The binder covered a surface of a Bacillales acetyltransferase made of strands and loops, where an exposed strand edge lay beside a hydrophobic patch bordered by charged side chains.

Target sequence: MMKKKFLYELYLSIFNHLFNHLPSYTFRHFLYKRVGKMKIGNKTNIQMGMKIYKPWGIEVGRNTVINNNVVLDGRGKLLIGDNVNISPYVKIYTAEHDVNGSLFDYVEAMVRIEDYAWVSTGSIVLPGVTIGKGAVVASGAVVSKDVDPFTIVGGVPAKKIGTRSTNLNYSLNYRKYFH

Starting sequence of the 68-residue minibinder: SAKRYYLLIVEEPDGTLGIFLTNDEDAAERIRREGNVVVFRVLDEEEFEEFVRDRGKDPEEAKRRLDQ

Predicted starting complex, target first:
């Protein structure tokens, strides 16, 4: 009798070392949807090199671009909206250990990335965070708390550094470059 | 001298994050050498308190635990 942990680890190894390097985005999306049970909206593009945990806990909306070598963690549920850009090497976690003192508590908390959000290269989103509509996370930021709509944050830990225009329709051409 | 805190975020093989805060430089350096550290920051007291609050914890309790 195989243990569930062994099957899950084999499943993850196959997804994260084989399937994520298939050059056909159509075939990758099929595998994510069918084998991973991941919900992926129309015209969404998931590029190569993604690492994924518990894909059936992940939903991605329409017209969203998830660039190369992104980490998506569905263990605490991950909801990504429409027209979202996730830049290369972004890591989005929904599970963490609290390691202060002698505690080994495991915590899962939902992450939401609302419509039109832009999460820039190399940033990290911690469990339990909501990134509001149209918000921008600057490159390399570590997002430790919610980000208000149309707000630009940066740094470690991330803090507000500005605001974004609410006229987001002009961003559609950039999506075509990622297809 | 001014209080200094160390934030380390470690990525475990199963993709779980370990978040470690300490005021002990030697402990921080050991974790940096031995773990898969994806974030290392030196924080002042204000930054430390803000991060602790962001994660839903009491900064004064956190300081008490580190001072033991």

All structures and binding outcomes described here were computed, and none was measured.

At the start, the binder's second strand paired with the target backbone at H97 and V99. Its third strand rested on target I124, V142 and V156, and its second helix covered L126, S144 and P157. Residues numbered above 68 belong to the target; lower numbers are the binder's unless marked otherwise. Each variant was made from, and compared with, the best design so far, called the template.

## Variant 1

I19->E + R65->M weakened predicted binding. I19 had packed against target L126 and paired with the backbone of H97 and V99. Glutamate kept only the H97 pairing and sat close to target E96, which probably repelled it. M65, in the third helix, settled against S102 and L103.

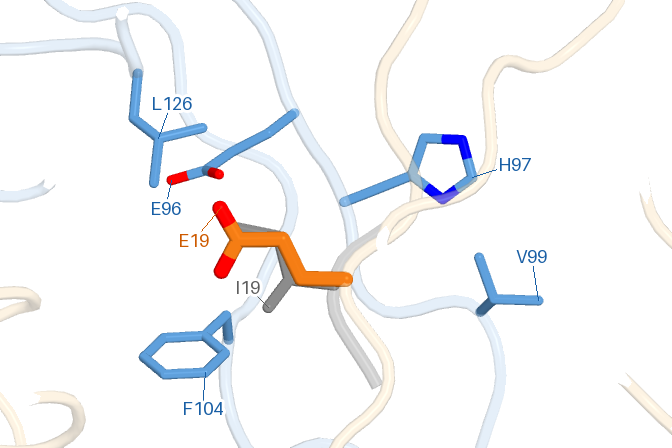
I19->E beside target E96, H97 and V99, with the old side chain gray, the new one orange and target residues blue. Dashes in these pictures mark polar contacts in a single prediction; some don't hold up in repeat predictions, and the text doesn't count them.

## Variant 2

With F51->R + R55->W, the modelled interaction became much weaker. Both original helix residues had covered target L126 and S144, and R55 had formed a salt bridge with E96. Neither replacement could be placed reliably, so the loss of that packing and charge pairing is only a plausible explanation.

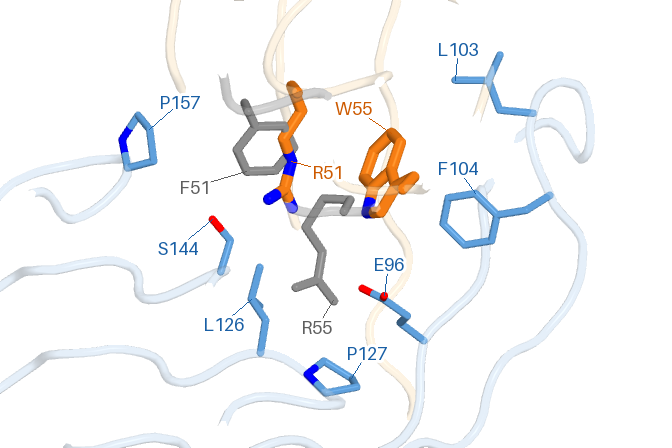
F51->R + R55->W near target E96, L126, S144 and P157.

## Variant 3

L21->F + D54->S was predicted to be harmful. F21 reached target F104, where leucine had made no consistent contact, and S54 preserved the hydrogen bond to S144. Binder T16 lost its packing on Y106, but the contacts gave no clear cause.

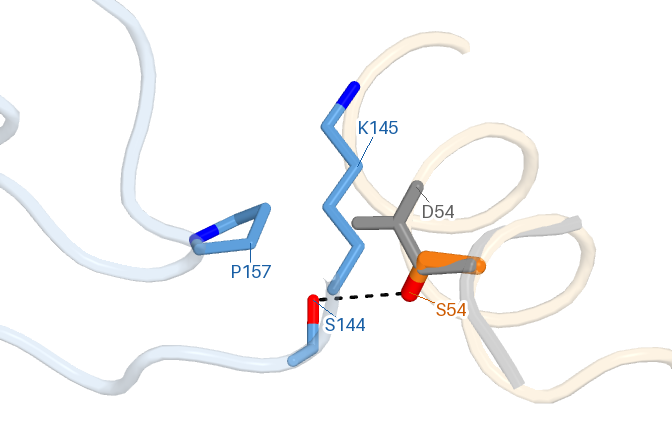
D54->S beside target S144 and K145.

## Variant 4

Predicted binding was weaker after F20->Y + L43->Y. F20 had rested on target V99, whereas tyrosine found no stable partner, perhaps because its hydroxyl suited the site poorly. Y43, on the third strand, gained packing against P157.

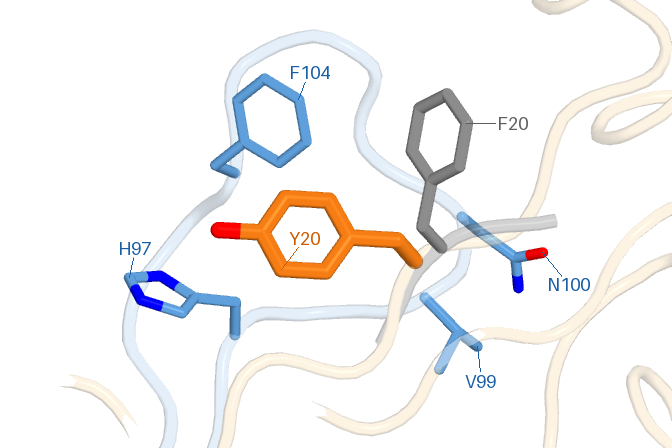
F20->Y near target H97, V99 and N100.

## Variant 5

G15->N + F51->L weakened the modelled interaction. N15 kept the backbone hydrogen bond to target R75 and added contact with target Y53. L51 still reached P157 but no longer L126 or S144, suggesting that leucine was too small to replace the ring.

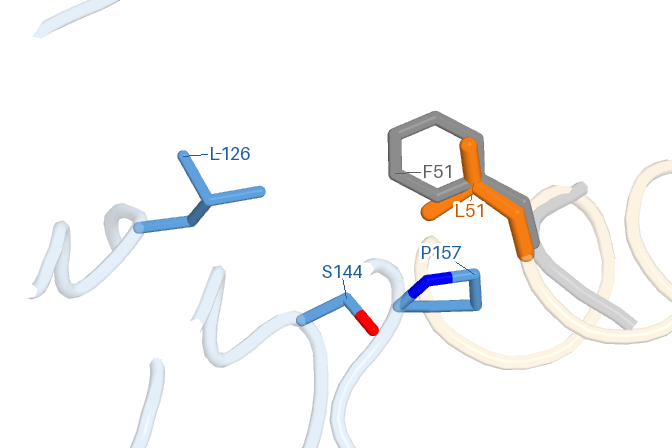
F51->L with target L126, S144 and P157.

## Variant 6

The pair L21->Y + F51->W was predicted to be harmful. Y21 gained contact with target N100, and W51 kept the partners of phenylalanine. Nearby, binder D54 exchanged its contacts with S144 for a salt bridge to K145, so the larger ring may have shifted the helix.

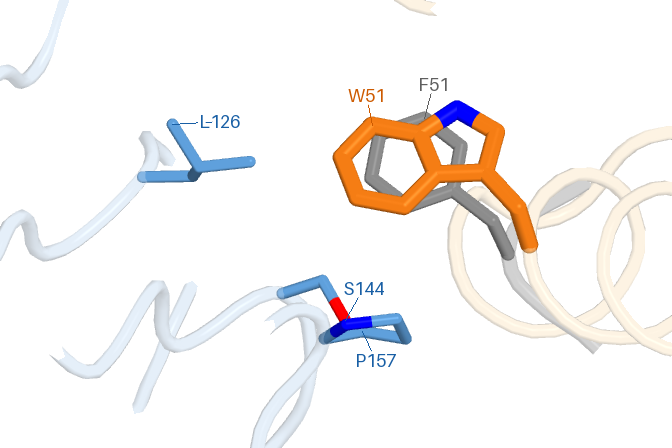
F51->W with target L126, S144 and P157.

## Variant 7

R41->S + D54->S strengthened predicted binding and became the template. S41 stayed against target V156 without arginine's hydrogen bond, while S54 kept the bond to S144. Elsewhere, binder I9 reached V142, E12 bonded to H97 and K57 paired with D105. The shorter side chains may have let the binder settle differently, although D54->S had also appeared in the unfavorable variant 3 and could not take the credit alone.

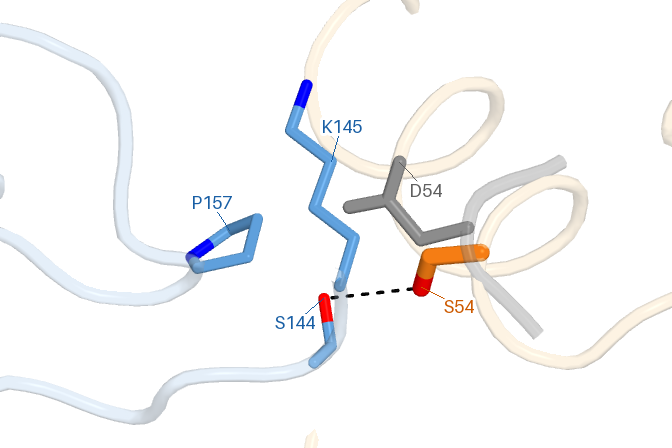
D54->S near target S144, K145 and P157.

## Variant 8

The modelled interaction grew stronger with T16->S + E47->D, and both swaps were carried forward. Position 16 only grazed the target before and after. E47 had also been marginal, but D47 packed against target P157 and formed a salt bridge with K159, suggesting that the shorter acid placed its charge better.

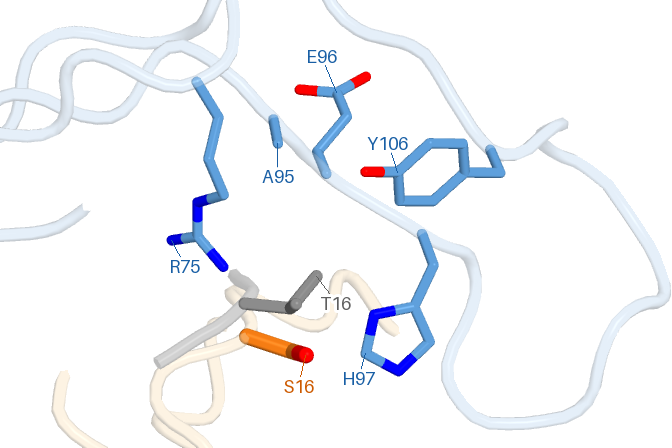
T16->S near target R75, A95 and H97.

## Variant 9

P13->E + I31->E left predicted binding about the same, and the template was retained. Loop position 13 had no lasting target contact in either form, and position 31, in the first helix, merely brushed V99. Both new charges probably lay too far out to matter.

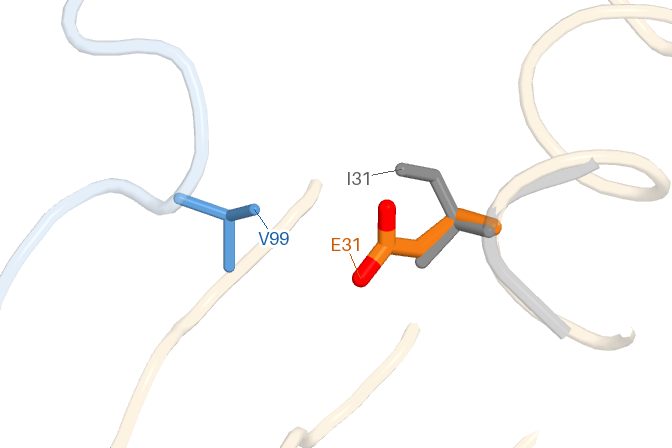
I31->E near target V99.

## Variant 10

E12->Y + I19->V gave weaker predicted binding. Y12 kept contact with target H97 and added V99. V19 still touched F104 and gained a backbone bond to S102, but lost the E96 packing and the pairing with H97 and V99. Isoleucine's extra carbon may have helped hold the strands together.

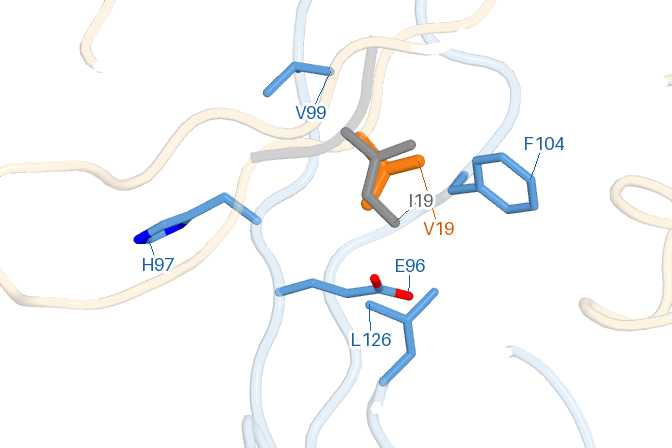
I19->V among target E96, H97, V99 and F104.

## Variant 11

G15->L + F20->H was predicted to be harmful. L15 added packing against target K51, I52, Y53 and V71, while H20 kept V99 but lost N100. The more polar ring, or the contacts lost along the binder's first strand, may have outweighed the added packing.

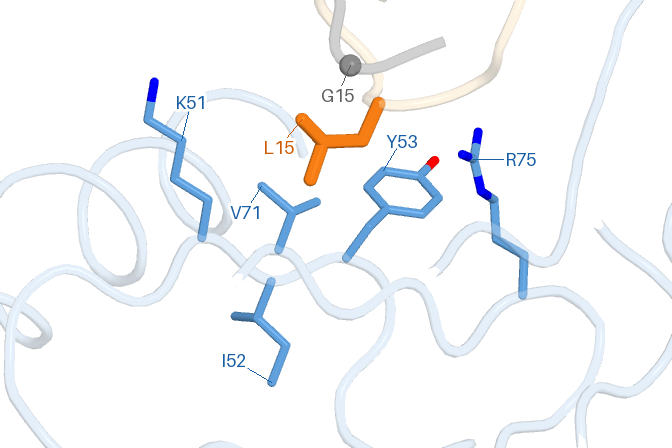
G15->L beside target K51, I52, Y53 and V71.

## Variant 12

After K57->D + A62->R, the modelled interaction was weaker. K57 had lain against target F104 and formed a salt bridge with D105. Aspartate lost both and approached D98, where repulsion was likely. R62 made its own salt bridge with D98, apparently without compensating.

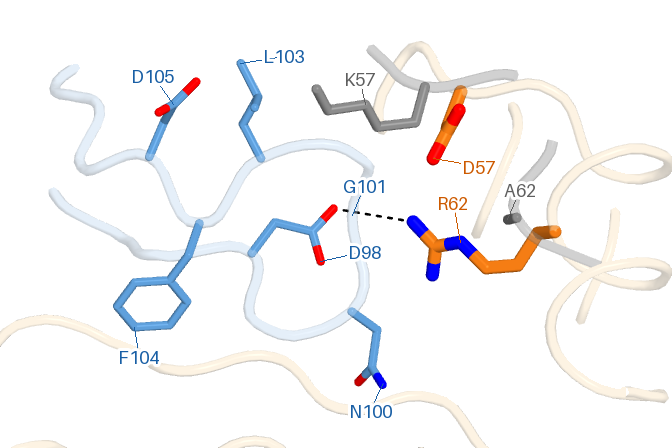
K57->D + A62->R near target D98, N100, F104 and D105.

## Variant 13

G18->K + S54->R made predicted binding much weaker. K18 packed against target H97 and V99, which glycine had scarcely reached, and R54 added a salt bridge with D146. These gains did not explain the result, but binder I9, V10 and E11 lost contacts, hinting that the long side chains displaced the binder.

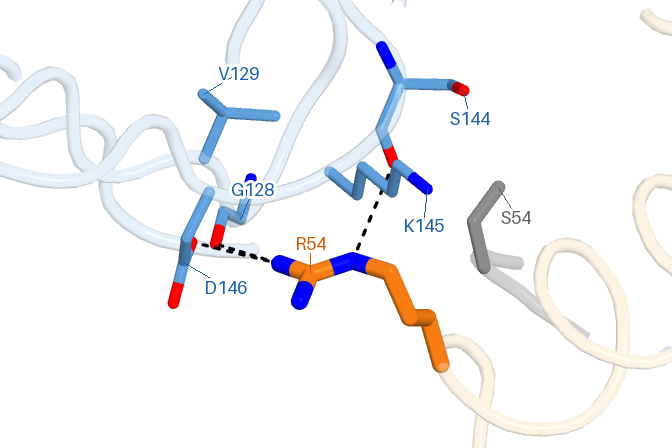
S54->R beside target G128, S144, K145 and D146.

## Variant 14

E11->I + F20->L was predicted to be harmless but brought no gain, so the template stood. I11 replaced a salt bridge to target K91 and a hydrogen bond to Y93 with packing on Y93. L20 lost N100 but held V99. Nonpolar contact seemed an adequate substitute, unless the swaps offset each other.

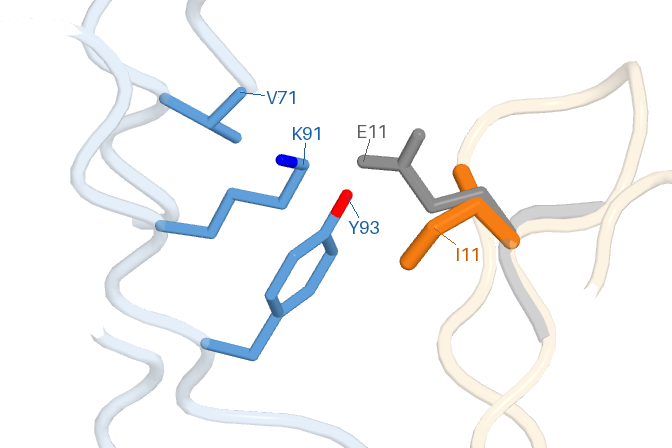
E11->I near target V71, K91 and Y93.

## Variant 15

The modelled interaction weakened sharply with L17->Q + L21->N. Q17 retained leucine's contacts with target Y93, E96 and H97, while N21 kept L103 but lost F104. Amides are costly to remove from water, which may explain why similar contacts served so much less well.

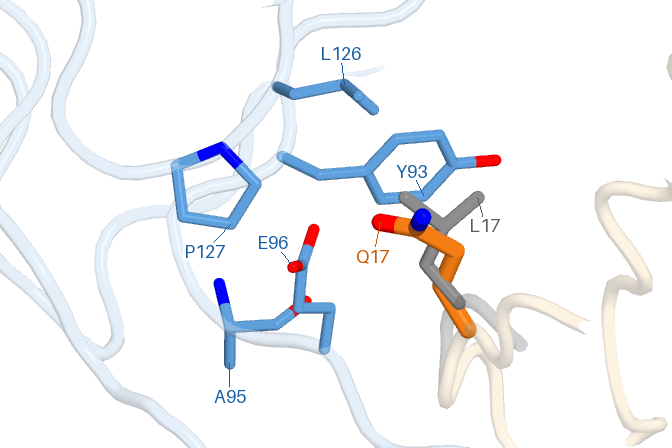
L17->Q among target Y93, E96 and L126.

## Variant 16

I9->L + V39->F was predicted to be helpful and became the template. Both original residues had packed only against target V142. L9 added I124, and F39 spanned I124, V142 and V156. Together they probably shielded this hydrophobic patch more completely from water.

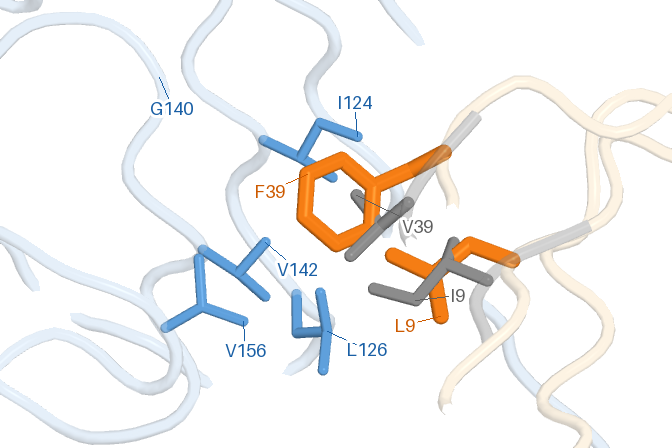
I9->L + V39->F with target I124, V142 and V156.

## Variant 17

Predicted binding was essentially unchanged by G15->Y + I31->M, and neither swap was kept. Unlike glycine, Y15 packed against target L12, N16, K51 and Y53, but binder E11 lost its polar bonds to the last two, possibly an even trade. Position 31 still only skimmed V99.

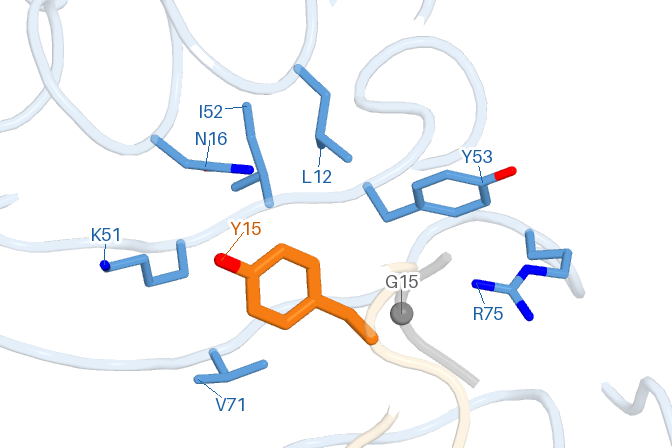
G15->Y beside target L12, N16, K51 and Y53.

## Variant 18

L9->I + I19->A greatly weakened the modelled interaction. I9 kept target I124 but lost V142. A19 gave up the packing on E96 and F104 and the backbone pairing with H97 and V99. Since earlier templates had carried I9, the truncation at position 19 was the likelier cause.

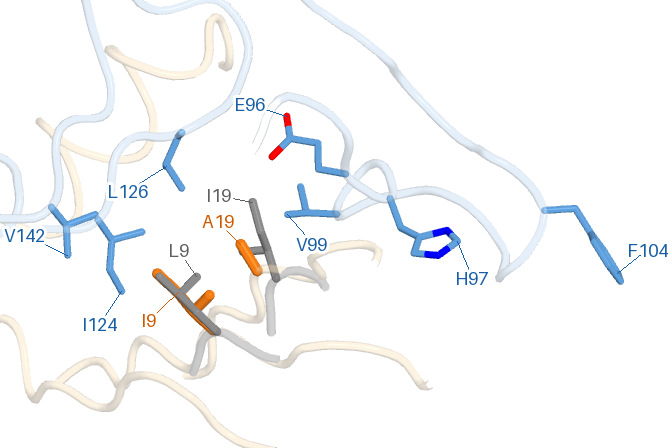
L9->I + I19->A near target H97, V99, F104, I124 and V142.

## The final design

Variant 16 was the best overall, with far stronger predicted binding than the start and a confidently modelled interface. It carried I9->L + T16->S + V39->F + R41->S + E47->D + D54->S.

Final sequence: SAKRYYLLLVEEPDGSLGIFLTNDEDAAERIRREGNVVFFSVLDEEDFEEFVRSRGKDPEEAKRRLDQ

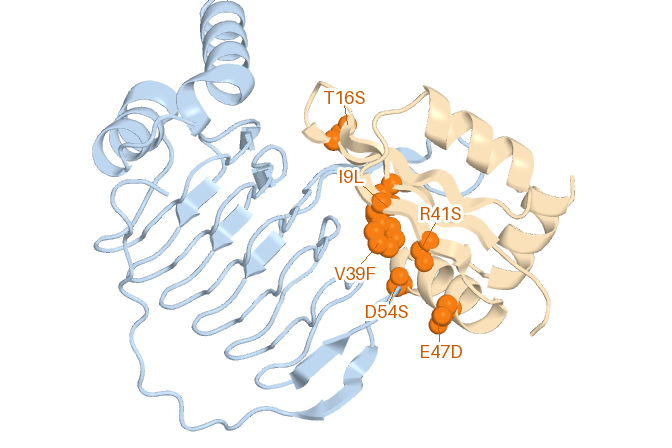
The whole final complex, with the target pale blue, the binder pale orange and side chains that differ from the start as orange spheres.

Because swaps came in pairs, preferences at single positions remain inferences. The predictions favored a binder strand paired with target A95, H97 and V99 and lined with hydrophobic side chains: L17, I19, L21, and phenylalanine or perhaps leucine at 20. They also favored L9 and F39 over the target's I124, V142 and V156 patch, and F51 against L126 and P157.

Around this core, the favored design matched charges, with binder D47 facing K159, E50 facing K145, R55 facing E96 and K57 facing D105, and kept small residues at 18, 41 and 54. The predictions argued against shortening I19, placing polar residues at 17 or 21, replacing F51, putting long basic side chains at 18 and 54, or bringing acids close to target E96 and D98.